Scientist: The target is a GntR family transcriptional regulator from Eubacteriales, possibly just one domain of it: MGCNKMAKMTLKEQVYNQIFDDIAQGKYQANDILTESKLMEKYQVSKSPVREALIELCKDEVIHSLPRLGYQVVLITLKEVLDILEYRTDIEISGLRRGFAAMTDQDIEDLVNIAPKEGEESHAPNWDRNYVFHLRLYQINGNEYGYRELQKTIKQSSRYVSQYFQSAWKKGSAYTSTYHKDIVACLKARDLEGACRMLETDIVSIKDEIQRMHDF

The starting minibinder is: SEEEILEEALEIVKEAIEDVIEEVLNNDLDDDDRDKSFEILRFLWTMKLYLEDALYIVRERAAQ

Predicted complex (target, then binder):
Amino acid sequence: MGCNKMAKMTLKEQVYNQIFDDIAQGKYQANDILTESKLMEKYQVSKSPVREALIELCKDEVIHSLPRLGYQVVLITLKEVLDILEYRTDIEISGLRRGFAAMTDQDIEDLVNIAPKEGEESHAPNWDRNYVFHLRLYQINGNEYGYRELQKTIKQSSRYVSQYFQSAWKKGSAYTSTYHKDIVACLKARDLEGACRMLETDIVSIKDEIQRMHDF
Amino acid sequence: SEEEILEEALEIVKEAIEDVIEEVLNNDLDDDDRDKSFEILRFLWTMKLYLEDALYIVRERAAQ
């Protein structure tokens, strides 16, 4: 998969991305109801591409259809997020094991370029970069179906984590580290078991931080 | 118990959600009244979410 590569973006895809970005930026709040007419007005787009984008957002579980009312912007429960992170752990580790034998030096270099460089971490996690890393790693095993399902899962968990951490992070202590450098180091050393441990740690560290924020 | 209190609160919120949805669907509200009802639903769904999360946490502590 080529990062930033665009063949052509349909009007539906443009509307999809606009809605998704507005949700991620907080312009649409969790549990807001979106309607076709208001979206057509806001984005100056006709009904057909708006409807098509809403269908795709429903398929990706970003919104839920409410018959005769509109579409609800989804925020998933704590339990659901923890379940998703557990599912991610199982699938991503399995994908890494399955793809490891075919992994090339170029695959590893691509992952190096996605992982944060020394001193690059910000106070807030870069969730787009996190997406790209996990998906690129999974892609090596060649399971196209699994890739599409993981993409949906990662979008869901990252959106929840982003919205959740915006309200809960204290000044100067934002979660800023990932274990992506540690994973890459293991891959360079051709240490599959080490890479699997670091991948699990990467995902579990997010789960642990979410649970810590809910401790009374 | 904390669990019983939260379960009762959750049931009340669920019923309120159903009532507001029924009002919107069964009445011919103008745009302003419909928008107000949507704001109420957003608030109620957010309350429902917080109660569900609190119940999960209480139940997890009890299972330890």

Every structure and every effect on binding here is computed, not measured.

Rate p.Asp53Met as positive, negative or null for predicted affinity.

Colleague: Negative, most likely. In the binder's second helix, Asp53 hydrogen-bonds to the backbone of target Leu78 and rests against that residue. With methionine, the complex has no reliable pose. Its greasy side chain is a poor hydrogen-bond partner, which may cost the binder an anchor. The starting design remains the incumbent.

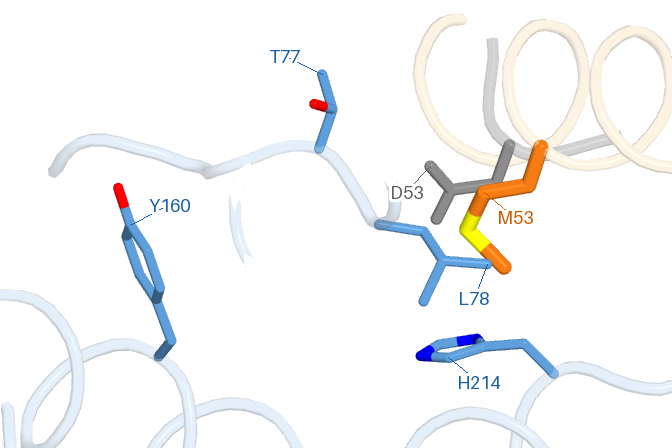
The p.Asp53Met swap near target Thr77, Leu78, Tyr160 and His214, with the old side chain in gray, the new one in orange and target residues in blue. Throughout, dashed lines are the polar contacts of just the one model drawn; the text follows the consensus of the predictions, so the two can differ.

Scientist: In terms of predicted binding, is p.Tyr56Lys an improvement or a regression over the incumbent?

Colleague: A regression. One turn further along, binder Tyr56 lies against target Leu78, Lys79 and Leu82. The lysine variant cannot be placed with confidence. I suspect the leucines favor a broad ring over a thin charged chain, and target Lys79 may repel the new charge. Tyrosine stays.

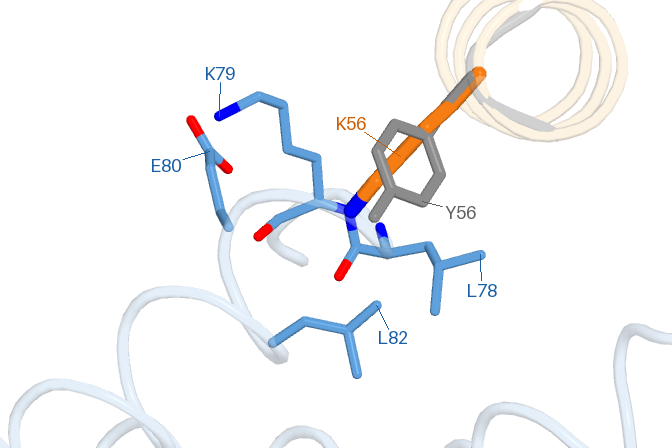
The p.Tyr56Lys variant laid onto the earlier design's pose, beside target Leu78, Lys79, Glu80 and Leu82.

Scientist: For p.Arg42Lys, do the binding predictions say keep or toss?

Colleague: Keep; modelled binding improves. Binder Arg42, also in the second helix, forms a salt bridge with target Asp32, hydrogen-bonds to Gln29 and nestles against both of them and Asn31. Lysine preserves the bridge and the hydrogen bond but no longer leans on Gln29, while binder Ile57 loses touch with target Phe216. The smaller charged tip may fit better, though the contacts don't explain the gain. This becomes the incumbent.

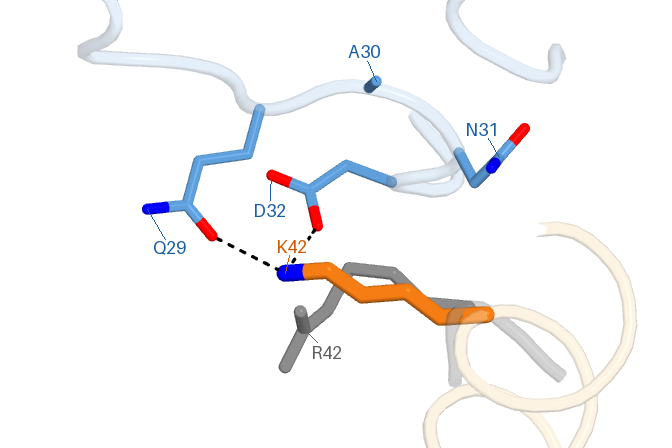
The p.Arg42Lys swap beside target Gln29, Ala30, Asn31 and Asp32.

Scientist: Is p.Ile57Pro tolerated without loss of predicted affinity?

Colleague: No, much of it is lost. Binder Ile57 sits against target Leu78. Proline makes no lasting contact, and the neighboring binder Tyr56 comes off Leu78 as well. Proline lacks the backbone hydrogen that a helix needs, so it probably distorts this stretch besides removing a hydrophobic contact. We leave isoleucine in place.

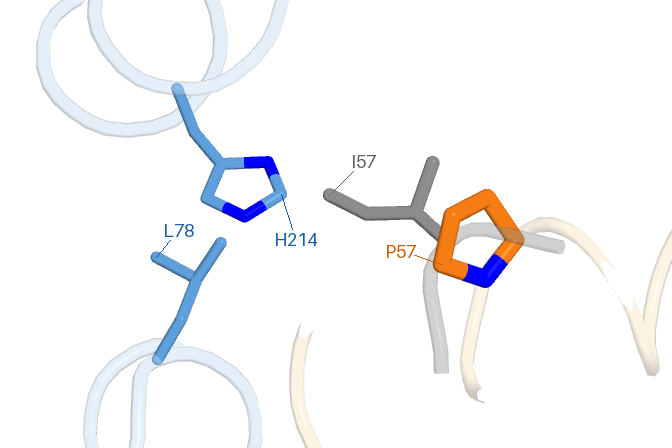
The p.Ile57Pro swap near target Leu78 and His214.

Scientist: Say we engineered p.Leu25Phe into the binder. Gain, loss or no real change in computed binding?

Colleague: A loss. Leu25, in the binder's first helix, meets Arg68 and Leu69 in the target. Phenylalanine keeps both and reaches target Pro67 too, so the contacts alone don't account for the drop. Perhaps the rigid ring fits this surface less comfortably. Touching more of the target need not help, and the incumbent keeps its leucine.

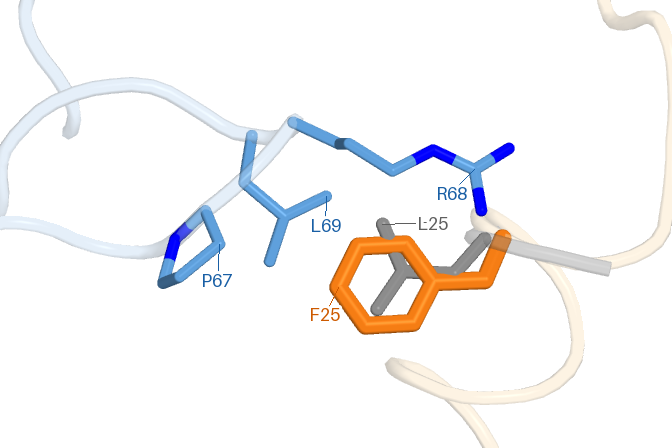
The p.Leu25Phe swap against target Pro67, Arg68 and Leu69.

Scientist: How would you rate p.Asp53Asn for predicted affinity: positive, negative or null?

Colleague: Positive, most likely. In the incumbent, binder Asp53 rests on target Leu78 and hydrogen-bonds to its backbone and to target Tyr164. Asparagine retains all of that with nearly the same shape. My inference is that a neutral amide is easier to tuck beside a leucine than a charged carboxylate, which is costly to strip of water. Asn53 joins Lys42 in the incumbent.

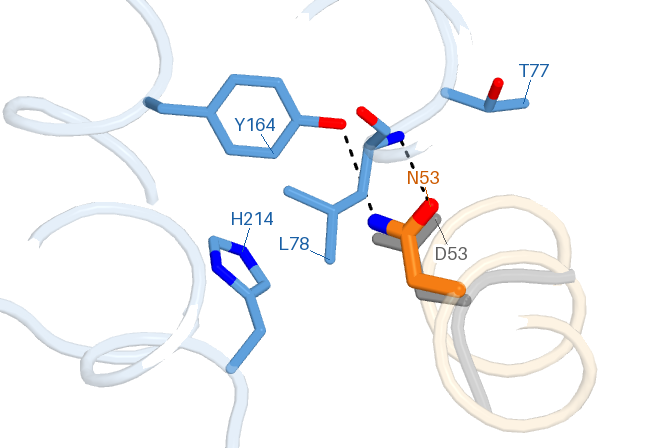
The p.Asp53Asn swap among target Thr77, Leu78, Tyr164 and His214.

Scientist: Is the p.Thr46Arg variant expected to be an improvement or a regression in binding?

Colleague: A large regression. Binder Thr46 hydrogen-bonds to target Asn31, which arginine only grazes. One turn away, binder Lys42 also stops nestling against target Asn31 and Asp32. A new hydrogen bond from binder Arg61 to the backbone of target Phe216 doesn't compensate. The long side chain seems to unsettle a polar patch that suits a short one, so threonine stays.

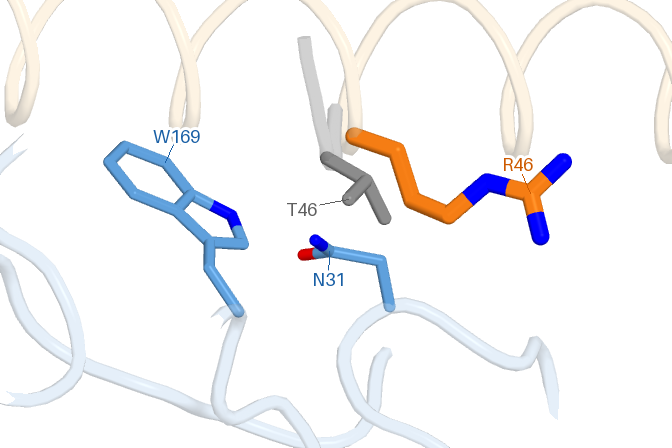
The p.Thr46Arg swap near target Asn31 and Trp169.

Scientist: And p.Tyr56Asp: keep or toss, going by predicted binding?

Colleague: Toss; it worsens sharply. The binder's tyrosine covers target Leu78, Lys79 and Leu82, whereas aspartate merely brushes Lys79. Binder Glu52 also slips off target Thr77. An acid might look like a good partner for that lysine, but no salt bridge appears. With both charges faring badly here, the ring's hydrophobic surface is probably what matters.

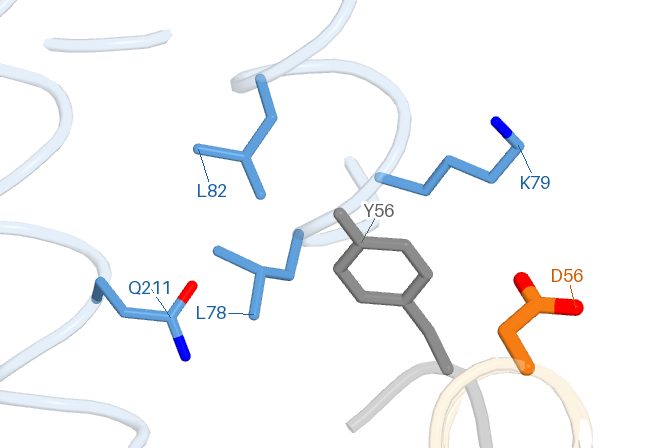
The p.Tyr56Asp swap beside target Leu78, Lys79, Leu82 and Gln211.

Scientist: Can the binder take p.Lys42Glu without losing modelled affinity?

Colleague: No, it drops steeply. Binder Lys42 pairs with target Asp32, hydrogen-bonds to Gln29 and lies against Asn31. With glutamate, no trustworthy arrangement of the complex emerges. Reversing the charge would put an acid opposite Asp32, presumably turning attraction into repulsion. The incumbent holds on to its lysine.

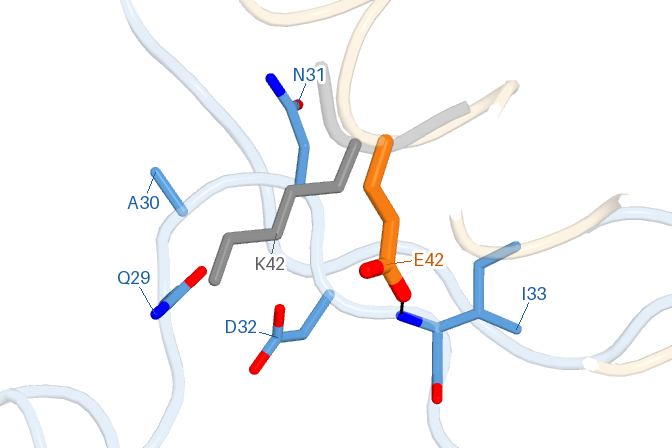
The p.Lys42Glu swap near target Gln29, Ala30, Asn31, Asp32 and Ile33.

Scientist: Suppose we put p.Tyr50Ala into the binder. Is the prediction a gain, a loss or no real change?

Colleague: A loss. Binder Tyr50 both leans on and hydrogen-bonds to Trp169, in a target loop. Alanine has no steady partner. Elsewhere, binder Tyr56 and Glu60 pick up target Phe216, and binder Arg61 bonds to the backbone of target Asp215, but these apparently don't replace the tyrosine. The swap removes ring and hydroxyl together, so I can't say which matters more. Tyr50 remains.

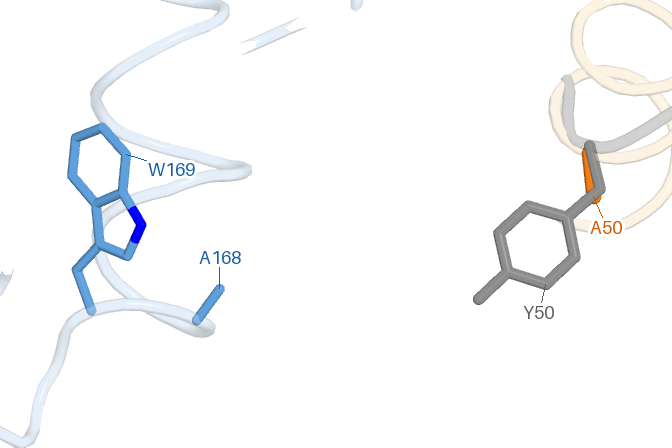
The p.Tyr50Ala swap beside target Ala168 and Trp169.

Scientist: Rate p.Asn53Tyr for expected affinity. Positive, negative or null?

Colleague: Strongly negative, most likely. Binder Asn53 hydrogen-bonds to target Tyr164 and the backbone of Leu78. Tyrosine makes neither bond and hardly reaches Leu78, and binder Glu52 loses target Thr77. The ring is probably too bulky, with its hydroxyl too far out to stand in for the amide. We stay with asparagine.

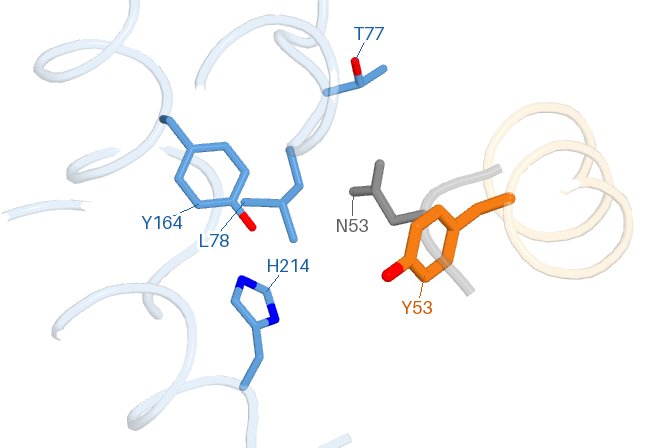
The p.Asn53Tyr swap among target Thr77, Leu78, Tyr164 and His214.

Scientist: Against the incumbent, is p.Trp45Ser an improvement or a regression in computed binding?

Colleague: A severe regression. Binder Trp45 spreads across Asn31, Ile33, Leu66 and Gln72, all in the target's strands. Serine still touches Asn31 and gains a hydrogen bond to Gln72, but leaves Ile33 and Leu66 behind. A small polar contact seems a poor trade for covering that hydrophobic surface. Tryptophan stays.

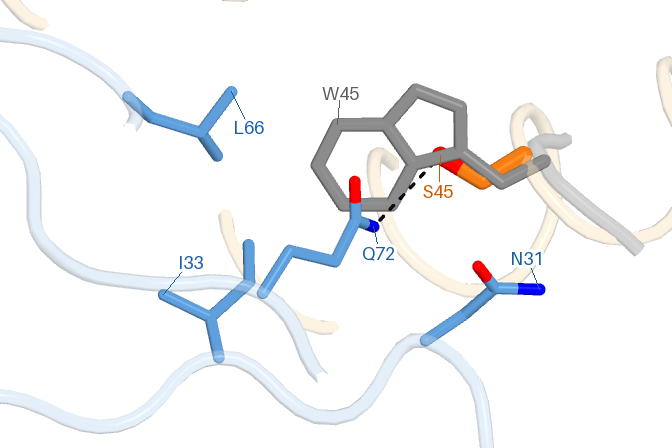
The p.Trp45Ser swap against target Asn31, Ile33, Leu66 and Gln72.

Scientist: Binding-wise, do the predictions have us keep or toss p.Leu41Val?

Colleague: Toss; modelled binding worsens. Binder Leu41 only just reaches target Ile33, and the shorter valine has no consistent contact. That light touch may be worth something. Valine also branches close to the backbone and suits helices less well, so the cost could lie partly within the binder.

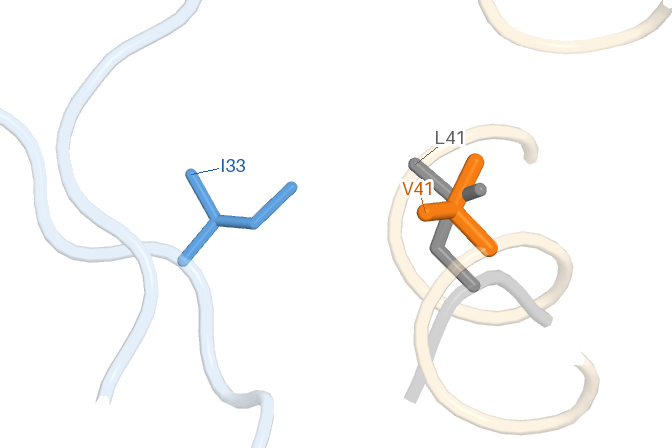
The p.Leu41Val swap near target Ile33.

Scientist: Is p.Asn53Glu tolerated with no loss of predicted affinity?

Colleague: No, the loss is large. Glutamate still touches target Leu78 but gives up asparagine's hydrogen bonds to that backbone and to target Tyr164. Binder Leu49 and Glu52 come away from target Leu75 and Thr77 respectively, while binder Tyr56 and Glu60 meet target Phe216. Charge alone is an unlikely explanation, since aspartate makes both bonds. Taken with methionine and tyrosine, this suggests the site needs a short polar side chain. Asn53 stays.

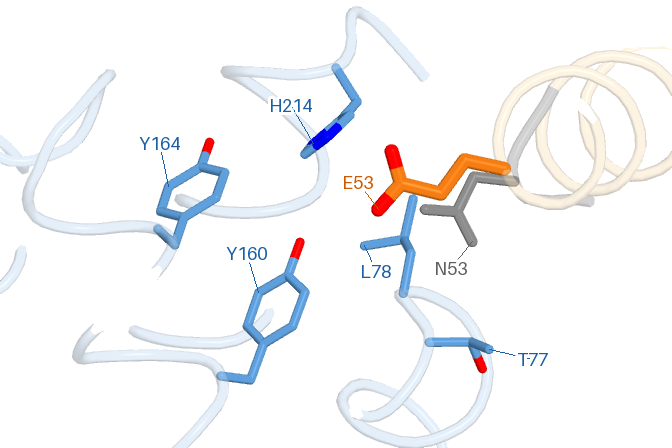
The p.Asn53Glu swap among target Thr77, Leu78, Tyr160, Tyr164 and His214.

Scientist: Say we built p.Ala54Leu into the binder. Gain, loss or no real change in expected binding?

Colleague: A gain. Ala54, in the binder's second helix, has no steady target contact, and leucine just grazes target Phe216. Binder Tyr50 now settles against that phenylalanine too, although binder Tyr56 leaves target Leu78. Leucine's own contact is light, so the benefit may be indirect, through shaping a hydrophobic seat for Phe216. The incumbent now carries Leu54.

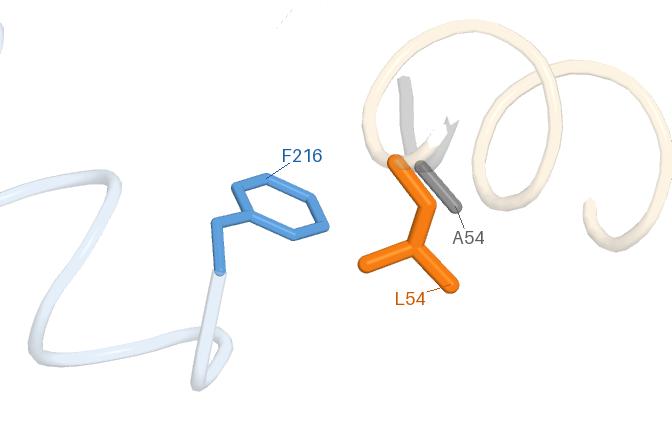
The p.Ala54Leu swap beside target Phe216.

Scientist: Rate p.Lys42His as positive, negative or null for modelled affinity.

Colleague: Negative, most likely. Histidine stays against target Asn31 and hydrogen-bonds to Asp32 and the backbone of Ala30. However, it lacks the binder lysine's salt bridge to Asp32 and its bond to target Gln29. Histidine is shorter and mostly uncharged at neutral pH, so the series at this position points to a positive charge with enough reach. Lysine stays.

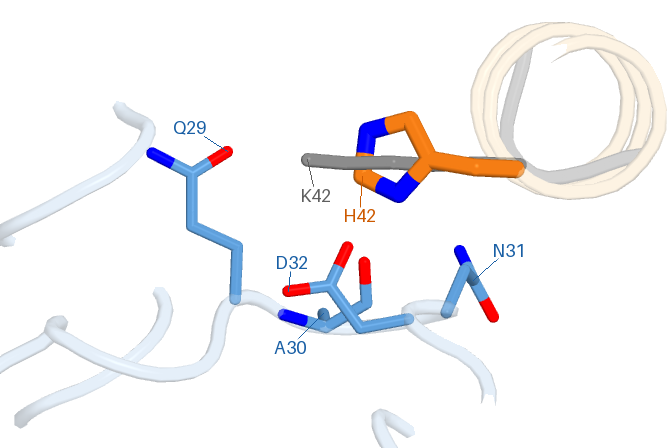
The p.Lys42His swap beside target Gln29, Ala30, Asn31 and Asp32.

Scientist: Which design comes out best overall?

Colleague: The one combining p.Arg42Lys, p.Asp53Asn and p.Ala54Leu. It is predicted to bind far better than the start, with a confidently modelled interface: SEEEILEEALEIVKEAIEDVIEEVLNNDLDDDDRDKSFEILKFLWTMKLYLENLLYIVRERAAQ

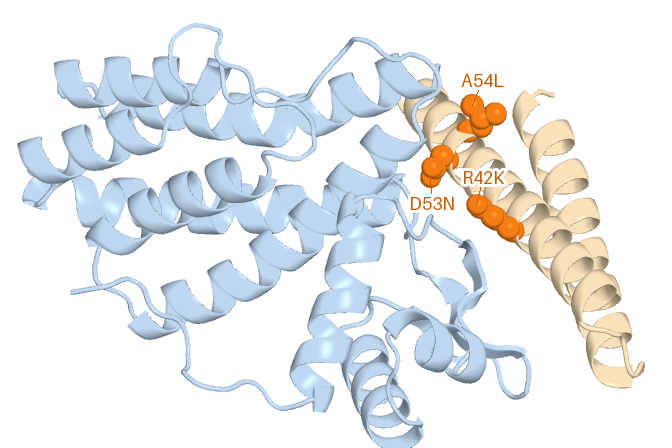
The whole final complex, with the target in pale blue, the binder in pale orange and the side chains that differ from the start as orange spheres.

Scientist: So what does this target want from a binder?

Colleague: The predictions favor a helix that combines hydrophobic cover with precisely placed polar groups, here the binder's second. Position 42 does best with lysine, facing target Asp32, and position 46 with a short hydrogen-bonding residue such as threonine, facing target Asn31. Position 53 prefers a small neutral amide that reaches target Tyr164 and the Leu78 backbone.

For cover, they favor binder Trp45 over target Ile33 and Leu66, with binder Leu41 alongside, and binder Tyr56 against target Lys79 and Leu82. Binder Tyr50, Leu54 and Ile57 gather around target Phe216. On the first helix, leucine suits position 25, beside target Arg68 and Leu69. Binder Phe38 and Leu49 add hydrophobic contacts, and binder Asp35 pairs with target Lys38, but no step tests those positions.

The predictions argue against an acid or histidine at binder position 42, arginine at 46, longer side chains at 53, lysine or aspartate at 56, and proline at 57. They also disfavor shrinking positions 41, 45 or 50, or enlarging 25 to phenylalanine.